The target is a chemosensory protein from Ditrysia.

Target sequence: MLAVCFLVYIVTPVLSDYYNPRYDDFDINPLIENDRILVSYSKCFLDQGPCTPEAKDFKKVIPEALESSCGKCSPKQKQLIKTVIRAIIAAHPYTWDQLVNKYDGEKKHRETFNKFLEEKDR

Starting antibody Fv, with VH and VL each numbered sequentially: VH: EVQLVQSGAEVKKPGSSVKVSCKASGYTIGYIDASWVRQAPGQGLEWMGVIFSYYGLINYAQKFQGRVTITADESTSTAYMELSSLRSEDTAVYYCARRSQQPDDEEYYWGQGTLVTVSS VL: NFMLTQPHSVSESPGKTVTISCTRSSGRKFSGNFQWYQQRPGSAPTTVIYEDHKRASGVPDRFSGSIDSSSNSASLTISGLKTEDEADYYCQSTSLFEATMVFGGGTKLTVL

Predicted starting complex, target first:
């Protein structure tokens, strides 16, 4: 893991080192305006319901993003992700607990993820 | 089976601070989500803020920003709310509210309330 | 950010049906979940409806909740009204964007 993160920051100084930039403008309004859609995405990530193509793509990168503290997320992607995470926590804290247990059951990323959530982004 | 037990009533002088506790029992998950809500005599419910302790996510109502501090101690299952620079308008019953830890059945439970009286 | 508007008071006779409305002001986004709380004088609030339509434990089936997305509103309906239903009722929703609880102003239900 450290070697991969180090290579990303040293070898690739340009913006193309982020996750696909088409997701910089992903429309999160349906998720934060409709509780059912927010729950549906959460269920997809939990293997408890069907995934849209976009949700399937997001699900695949969750372990890497968590391990790197969203290190490959563009500034726009970080903002979108923080907004969605806060919405899940506020509306469905124990669906969120299920997500934590699935992807970080040993709670080893808690401190770095807290820093991520607290970061001021543009 | 879920119980939220708050600290006892307090009488405070203007300019001082109060710290109200909310101890939970009947929860199995160690991290704490807790909202604080107050009710002045004859008035409605007024949200003050929330903590989600796992991520250190804390939001305060703008009205209380700078005067309220919400904390949690996961080892004792206790949430705290501290309100500083008290004035007579802060006389109210202060409630904690927490959600059930049952996925897909996330109803709110309320503490019994803590009367804080601010008088000279 | 949004506000929830409830009528200040409603009244109805025992045995009848009452509906208490809760209308969300136009806001930046639709928020999830509506809750309804009952509060009797001198007591803490207790949940009667959560997640739009689910009854809390011990709440009689004559209490029901619904939402109307087209009018951006929620409703609490109490059928077979009893004198013990006389209380203040608060609606509440979550602002998903801001991660905050938003309360309505409360409705005093009088049973005459």
């Amino acid at each position: 893991m450290l070697a991969v993160c180090f290579l990303v920051y040293i070898v690739t100084p340009v913006l193309s080192d982020y996750y696909n930039p088409r997701y910089d403008d992903f429309d999160i309004n349906p998720l934060i305006e409709n509780d059912r859609i927010l729950v549906s995405y959460s269920k997809c990530f939990l293997d408890q319901g069907p995934c849209t193509p976009e949700a399937k793509d997001f699900k695949k990168v969750i372990p890497e993003a968590l391990e790197s503290s969203c290190g490959k997320c563009s500034p726009k992607q970080k903002q979108l992700i923080k907004t969605v995470i806060r919405a899940i926590i506020a509306a469905h804290p124990y669906t969120w607990d299920q997500l934590v247990n699935k992807y970080d059951g040993e709670k080893k990323h808690r401190e770095t993820f807290n820093k991520f959530l607290e970061e001021k982004d543009r | 089976e879920v119980q939220l037990v708050q600290s006892g009533a307090e009488v405070k002088k203007p300019g001082s601070s109060v710290k109200v506790s909310c101890k939970a029992s009947g929860y199995t998950i160690g991290y704490i989500d807790a909202s604080w809500v107050r009710q002045a005599p004859g008035q409605g419910l007024e949200w003050m803020g929330v903590i989600f302790s796992y991520y250190g996510l804390i939001n305060y109502a703008q009205k209380f920003q700078g005067r309220v501090t919400i904390t949690a101690d996961e080892s004792t299952s206790t949430a705290y709310m501290e309100l500083s620079s008290l004035r007579s308008e802060d006389t109210a019953v202060y409630y904690c509210a927490r959600r059930s830890q049952q996925p897909d059945d996330e109803e709110y439970y309320w503490g019994q309330g803590t009367l804080v009286t601010v008088s000279s | 950010n949004f506000m929830l508007t409830q009528p200040h008071s409603v009244s109805e006779s025992p045995g009848k049906t009452v509906t208490i409305s809760c209308t969300r002001s136009s806001g930046r986004k639709f928020s999830g979940n509506f809750q309804w709380y009952q509060q009797r004088p001198g007591s803490a609030p207790t949940t009667v409806i959560y997640e739009d339509h689910k009854r809390a434990s011990g709440v009689p089936d004559r209490f029901s909740g619904s939402i109307d997305s087209s009018s951006n509103s929620a409703s609490l309906t109490i059928s077979g009204l009893k004198t013990e239903d006389e209380a203040d009722y608060y609606c509440q929703s979550t602002s998903l964007f801001e991660a905050t609880m938003v309360f309505g102003g409360g409705t005093k239900l009088t049973v005459l």

All structures and effects on binding described here were computed rather than measured, and may be mistaken.

## Variant 1: VL S31T

VL S31, in CDR-L1, only grazed target E33 before it was replaced by threonine. Predicted affinity was essentially unchanged, and the starting design was kept. The threonine lay against target E33 and formed a backbone hydrogen bond with D35, while VL L96 lost contact with target L38. The gains and the loss may have cancelled out.

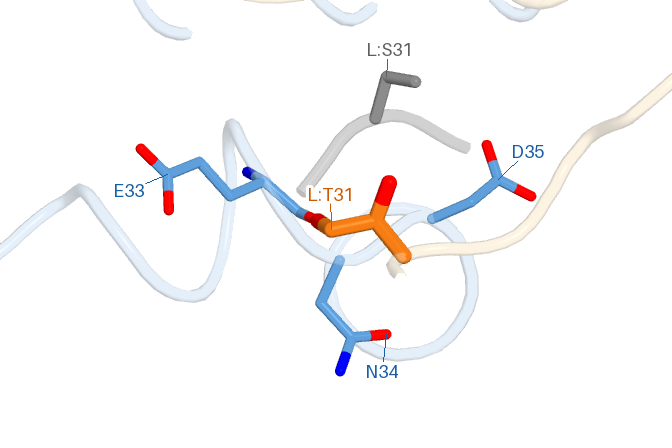
VL S31T near target E33, N34 and D35, with the old binder overlaid on the new pose, the old side chain gray, the new one orange and target residues blue. Each close-up shows one of several predicted models, with close polar atoms joined by dashes; the text goes by what most predictions agree on, which may be fewer bonds.

## Variant 2: VL L96V

This substitution shortened a CDR-L3 leucine that rested against target I32 and L38. The variant was predicted to bind far worse, and the complex could not be modelled reliably. Valine, which branches closer to the backbone, probably could not reach this hydrophobic patch as leucine did.

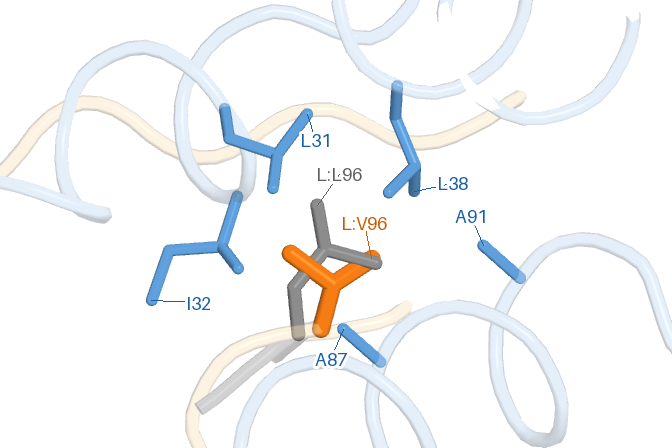
VL L96V with target L31, I32, L38, A87 and A91.

## Variant 3: VH Y31T/S100D/P103V/D104Y

Of these VH residues, P103 touched target Q98 and D104 formed a salt bridge with target K43. VH Y31 just reached target D97 and K107, and VH S100 brushed target Y94. Predicted affinity stayed about level, so nothing was carried forward. Among the new residues, only VH Y104 made a steady contact, with target Y94, which VH I29 and D33 no longer touched. The salt bridge appeared dispensable in this combination.

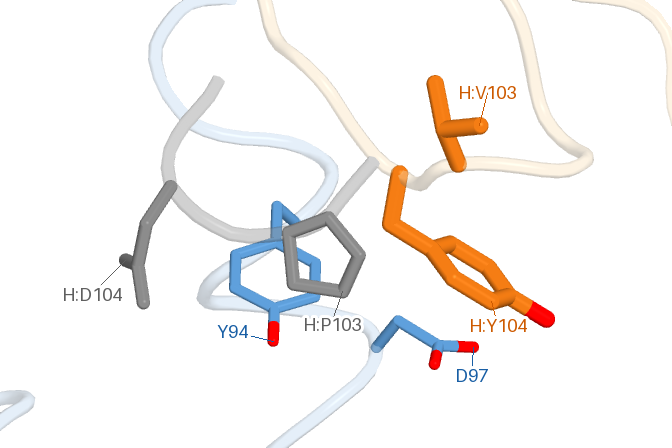
VH P103V/D104Y near target Y94 and D97, with the old binder overlaid on the new pose.

## Variant 4: VH Q101W

Tryptophan replaced a CDR-H3 glutamine that lay against target Y94. The substitution was expected to reduce affinity. The ring settled on target P93 and D97 instead, and VH I29 and D33 let go of target Y94, although VL A99 gained target R86. A bulky ring may have fitted less well than the slender, polar glutamine.

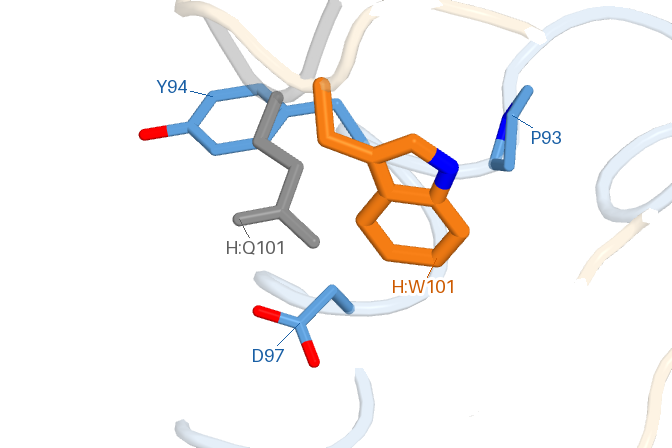
VH Q101W beside target P93, Y94 and D97.

## Variant 5: VH I29L/R98S and VL L96F/F97Y

VH I29 touched target Y94, while VH R98 had no lasting contact. VL L96 met target I32 and L38, and VL F97 met target I32 and T83. This variant was predicted to bind about as well as the starting design, which was retained.

VH L29 stayed on target Y94. Both new VL rings touched target I32 and E33, with VL F96 also reaching target A91 and VL Y97 hydrogen-bonding to target N29 and E33. The patch seemed able to accommodate a larger side chain at VL 96, at least in this company.

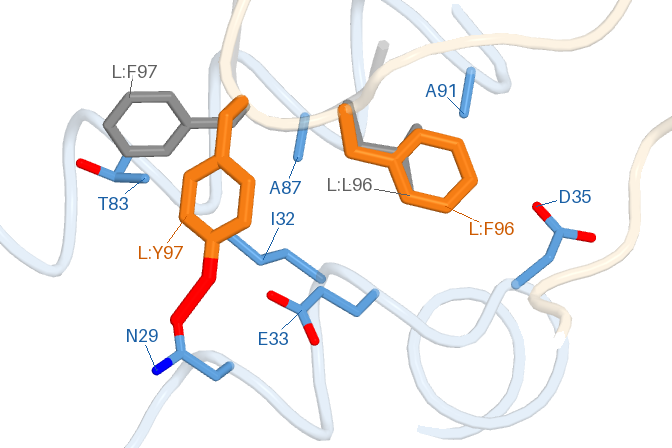
VL L96F/F97Y among target residues including N29, I32, E33 and A91.

## Variant 6: VH R99F

VH R99, in CDR-H3, hydrogen-bonded to the backbone of target A90 and A91 and leaned on P93. With phenylalanine there, predicted affinity was much lower. The ring touched target P93 and Y94 but could donate no hydrogen bonds. Backbone carbonyls at the end of a helix suit a positively charged donor, so losing arginine's polar tip was the likely cost.

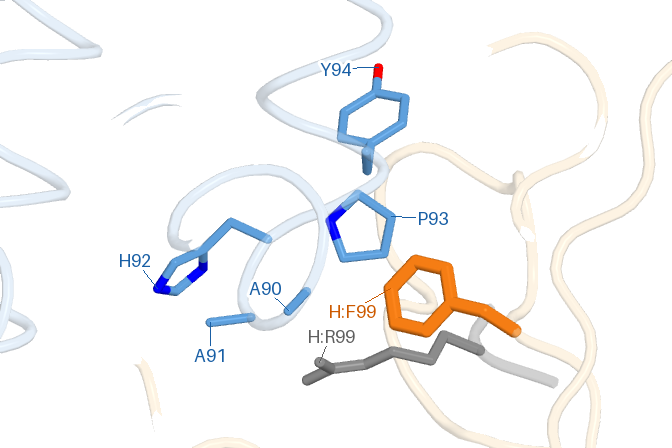
VH R99F next to the target stretch from A90 to Y94.

## Variant 7: VH Q101M/P103S/E106I and VL L96I

VH Q101 and P103 touched target Y94 and Q98, respectively, and VH E106 hydrogen-bonded to target H92 and the Y94 backbone. VL L96 sat on target I32 and L38. The combination was predicted to bind far worse and gave no trustworthy structure. Removing the glutamate's hydrogen bonds and placing another beta-branched residue at VL 96 were both plausible causes, but their effects could not be separated.

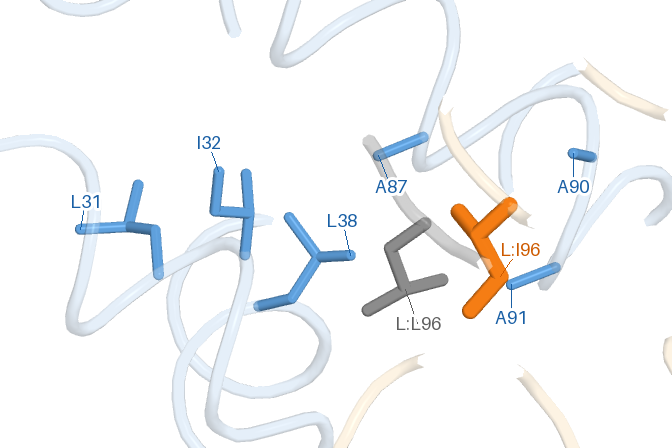
VL L96I with target residues including I32, L38, A87 and A91.

## Variant 8: VH Q101Y

The glutamine beside target Y94 was changed again, this time to tyrosine. Predicted affinity was lower. The new ring touched target P93 instead, and VH I29 and D33 again lost target Y94. Together with the tryptophan result, this suggested that large aromatic residues were poorly suited to VH 101.

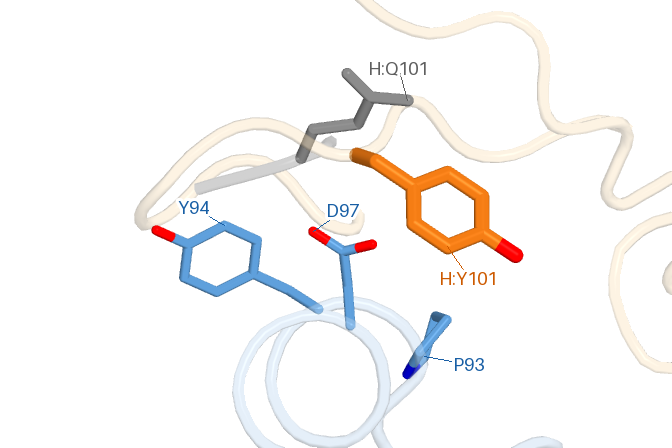
VH Q101Y beside target P93, Y94 and D97.

## Variant 9: VL T94V

VL T94, in CDR-L3, rested on target A90, and valine exchanged its hydroxyl for a methyl group. The substitution was expected to enhance affinity, making this the best design so far. Valine touched both target A90 and A91. Elsewhere, VH Q101 gained a hydrogen bond to target Y94 and VL A99 met target R86. A wholly nonpolar side chain of the same shape probably matched the alanine methyl groups better.

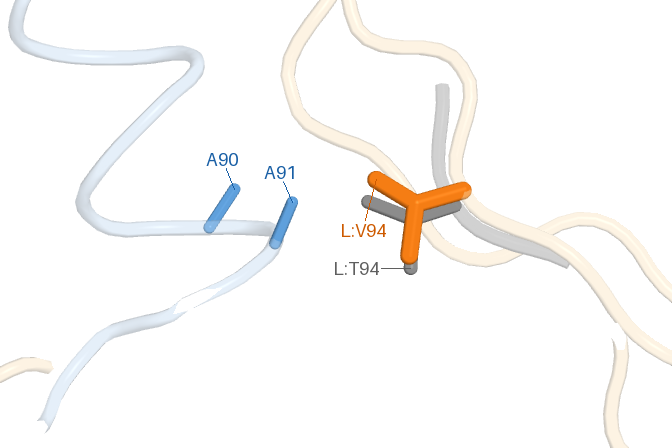
VL T94V facing target A90 and A91.

## Variant 10: VH F52Y

With VL V94 now in place, a hydroxyl was added to VH F52, a CDR-H2 residue covering target I89, A90 and P93. The variant was predicted to bind worse than the best design so far. Of those partners, tyrosine kept only I89. This nonpolar surface likely offered the hydroxyl neither room nor a good hydrogen bond.

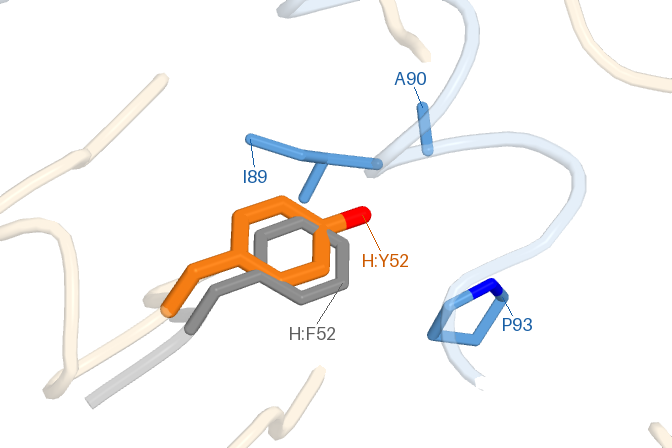
VH F52Y with target I89, A90 and P93.

## Variant 11: VL S31T/G32T/M101F

VL S31 shared a backbone hydrogen bond with target D35, which VL G32 only skimmed, and VL M101 had no steady partner. Predicted affinity hardly moved, and the substitutions were dropped. VL T32 hydrogen-bonded to target D35 and VL F101 reached target A90, but VL T31 disengaged, as did VH I29 and D33 from target Y94. Contacts seemed to have been traded without net benefit.

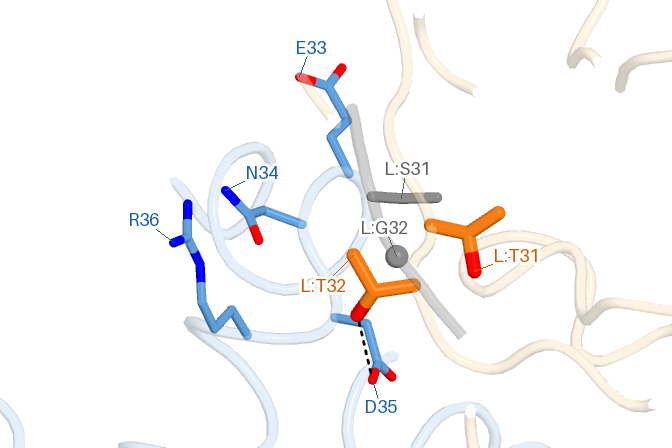
VL S31T/G32T along target E33, N34, D35 and R36.

## Variant 12: VH P103S and VL N33P/E98T

VH P103 lay against target Y94 and Q98, and VL N33 against target D35, while VL E98 made no stable contact. Together, the substitutions were expected to reduce affinity. VL P33 kept target D35 and added H92, VL T98 stayed unengaged, and VH S103 only brushed target Y94. Losing the VH proline's contacts may have contributed, though no substitution was tested alone.

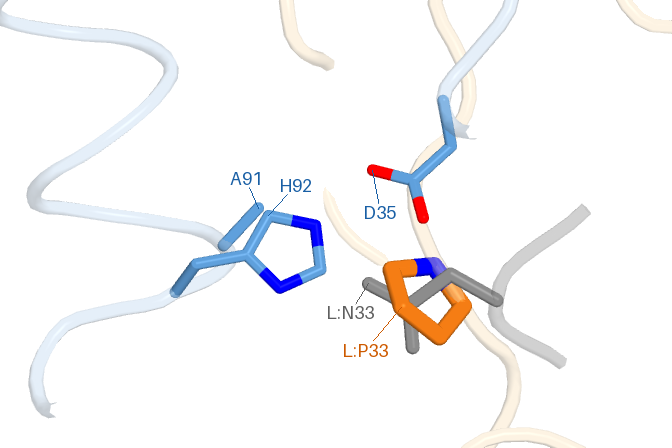
VL N33P near target D35, A91 and H92.

## Variant 13: VH F52Y/P103S and VL S31T

VH F52 covered target I89, A90 and P93, VH P103 touched target Y94 and Q98, and VL S31 bonded to the backbone of target D35. Predicted affinity came out lower. VL T31 added a hydrogen bond to target N34, but VH Y52 lost target P93 and VH S103 scarcely reached target Y94. The tyrosine was a likely contributor, having been unfavorable on its own.

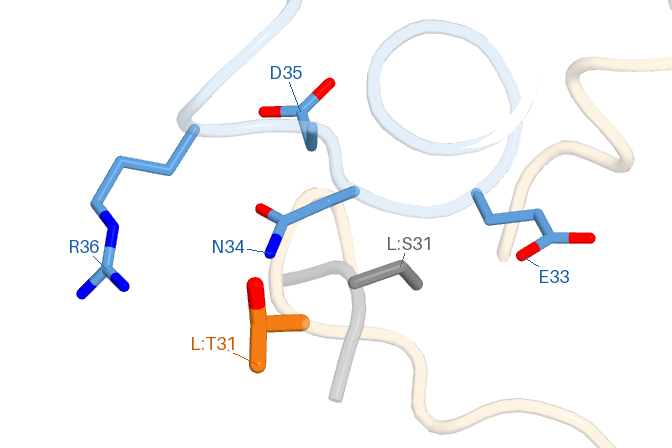
VL S31T beside target E33, N34, D35 and R36.

## Variant 14: VH D33P/Y55F/R99Y/E106D

Each of these VH residues hydrogen-bonded to the target: D33 to Y94, Y55 to W96, R99 to the A91 backbone and E106 to H92. VH Y55 also nestled among target I89, W96 and F113. The variant was predicted to bind much worse, with no dependable model of the complex. An aromatic residue at VH 99 had already been costly and might have been enough, so little could be concluded about the other substitutions.

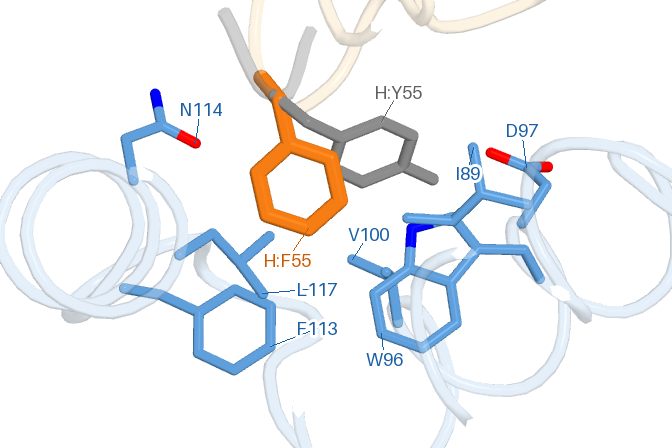
VH Y55F among target residues including I89, W96, D97 and F113.

## Variant 15: VH S100D and VL V94T/L96M

VH S100 grazed target Y94, VL V94 touched target A90 and A91, and VL L96 met target I32 and L38. Predicted affinity was far lower. VH D100 found no steady partner, and the restored VL T94 lost target A91. VL M96 spread across target I32, D35, L38 and A87. Undoing the valine probably contributed, but the contacts did not explain the size of the drop.

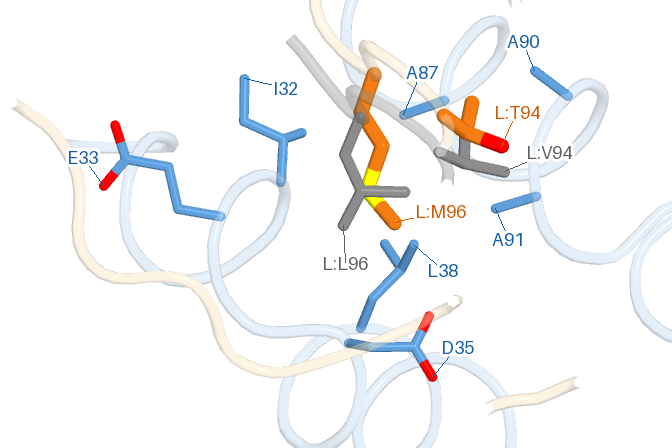
VL V94T/L96M with target residues including I32, L38, A90 and A91.

## Variant 16: VH D104P and VL N33P/F34V

VH D104 formed the salt bridge with target K43, VL N33 touched target D35, and VL F34 had no lasting contact. This variant was predicted to bind better and became the best design so far.

VL P33 lay against target D35, A91 and H92, whereas VH P104 only skimmed target Y94 and VL V34 stayed out of contact. Target D97 gained a hydrogen bond from VH Y55 and a salt bridge with VH R99. The substitutions may have reshaped the loops together, since VL N33P had also appeared in an unfavorable combination. VH I29 and D33 lost target Y94 here too, so that loss alone was a poor explanation for earlier setbacks.

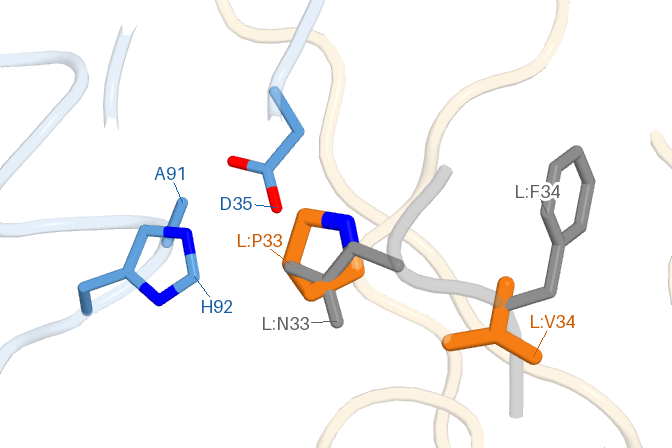
VL N33P/F34V near target D35, A91 and H92.

## Variant 17: VH Q102T/P103S and VL S31T/F97K

In the updated design, neither VH Q102 nor P103 steadily touched the target. VL S31 contacted target N34 and D35, and VL F97 rested on target I32 and T83. Predicted affinity was higher, and all the substitutions were kept.

VL T31 touched target N34 and R36 and retained a hydrogen bond to the D35 backbone, while VL K97 kept only target I32. The new VH residues remained unengaged, but VH P104 settled on target Y94 and VH E106 gained target H92 and P93. VH P103 may have become easier to replace once its contacts were gone, though the gain could be credited only to the set.

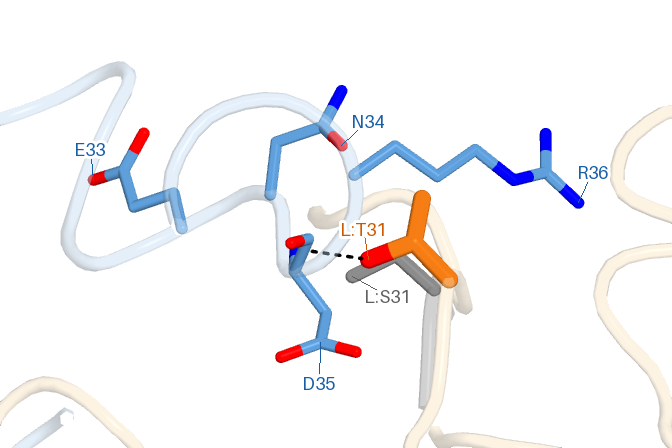
VL S31T alongside target E33, N34, D35 and R36.

## The final design

Variant 17 was the best overall and was predicted to bind far better than the starting design, with a confidently modelled interface. It carried VH Q102T/P103S/D104P and VL S31T/N33P/F34V/T94V/F97K.

Final sequence: VH: EVQLVQSGAEVKKPGSSVKVSCKASGYTIGYIDASWVRQAPGQGLEWMGVIFSYYGLINYAQKFQGRVTITADESTSTAYMELSSLRSEDTAVYYCARRSQTSPDEEYYWGQGTLVTVSS VL: NFMLTQPHSVSESPGKTVTISCTRSSGRKFTGPVQWYQQRPGSAPTTVIYEDHKRASGVPDRFSGSIDSSSNSASLTISGLKTEDEADYYCQSVSLKEATMVFGGGTKLTVL

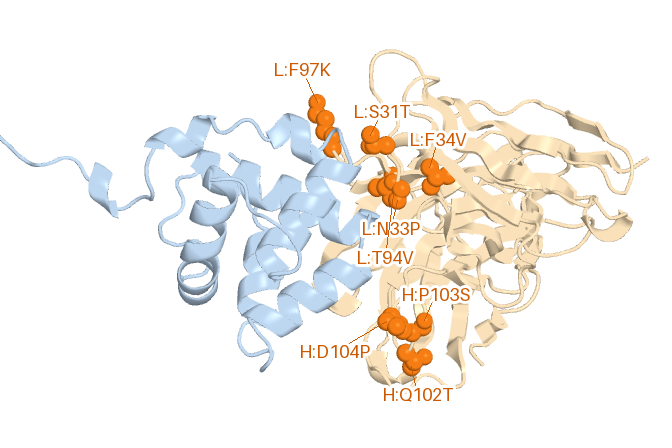
The whole final complex, with the target pale blue, the binder pale orange and side chains that differ from the start shown as orange spheres.

## What the predictions favored

The predictions favored nonpolar side chains on the target's hydrophobic surfaces: phenylalanine at VH 52 over target I89, A90 and P93, valine at VL 94 on target A90 and A91, and leucine at VL 96 against target I32 and L38.

Polar contacts surrounded these. In the final model, VH R99 and Y55 engaged target D97, with the tyrosine ring also against target I89, W96 and F113. VH E106 bonded to the backbone of target Y94. VH Y54 and E74 held target R110, though neither was varied. Prolines at VL 33 and VH 104 and threonine at VL 31 were favored only within combinations.

The substitutions to avoid, by these predictions, were aromatic residues at VH 99 or 101, tyrosine at VH 52, and valine or possibly isoleucine at VL 96. The salt bridge to target K43 and the contacts of VH I29 and D33 with target Y94 could be given up while predicted affinity rose.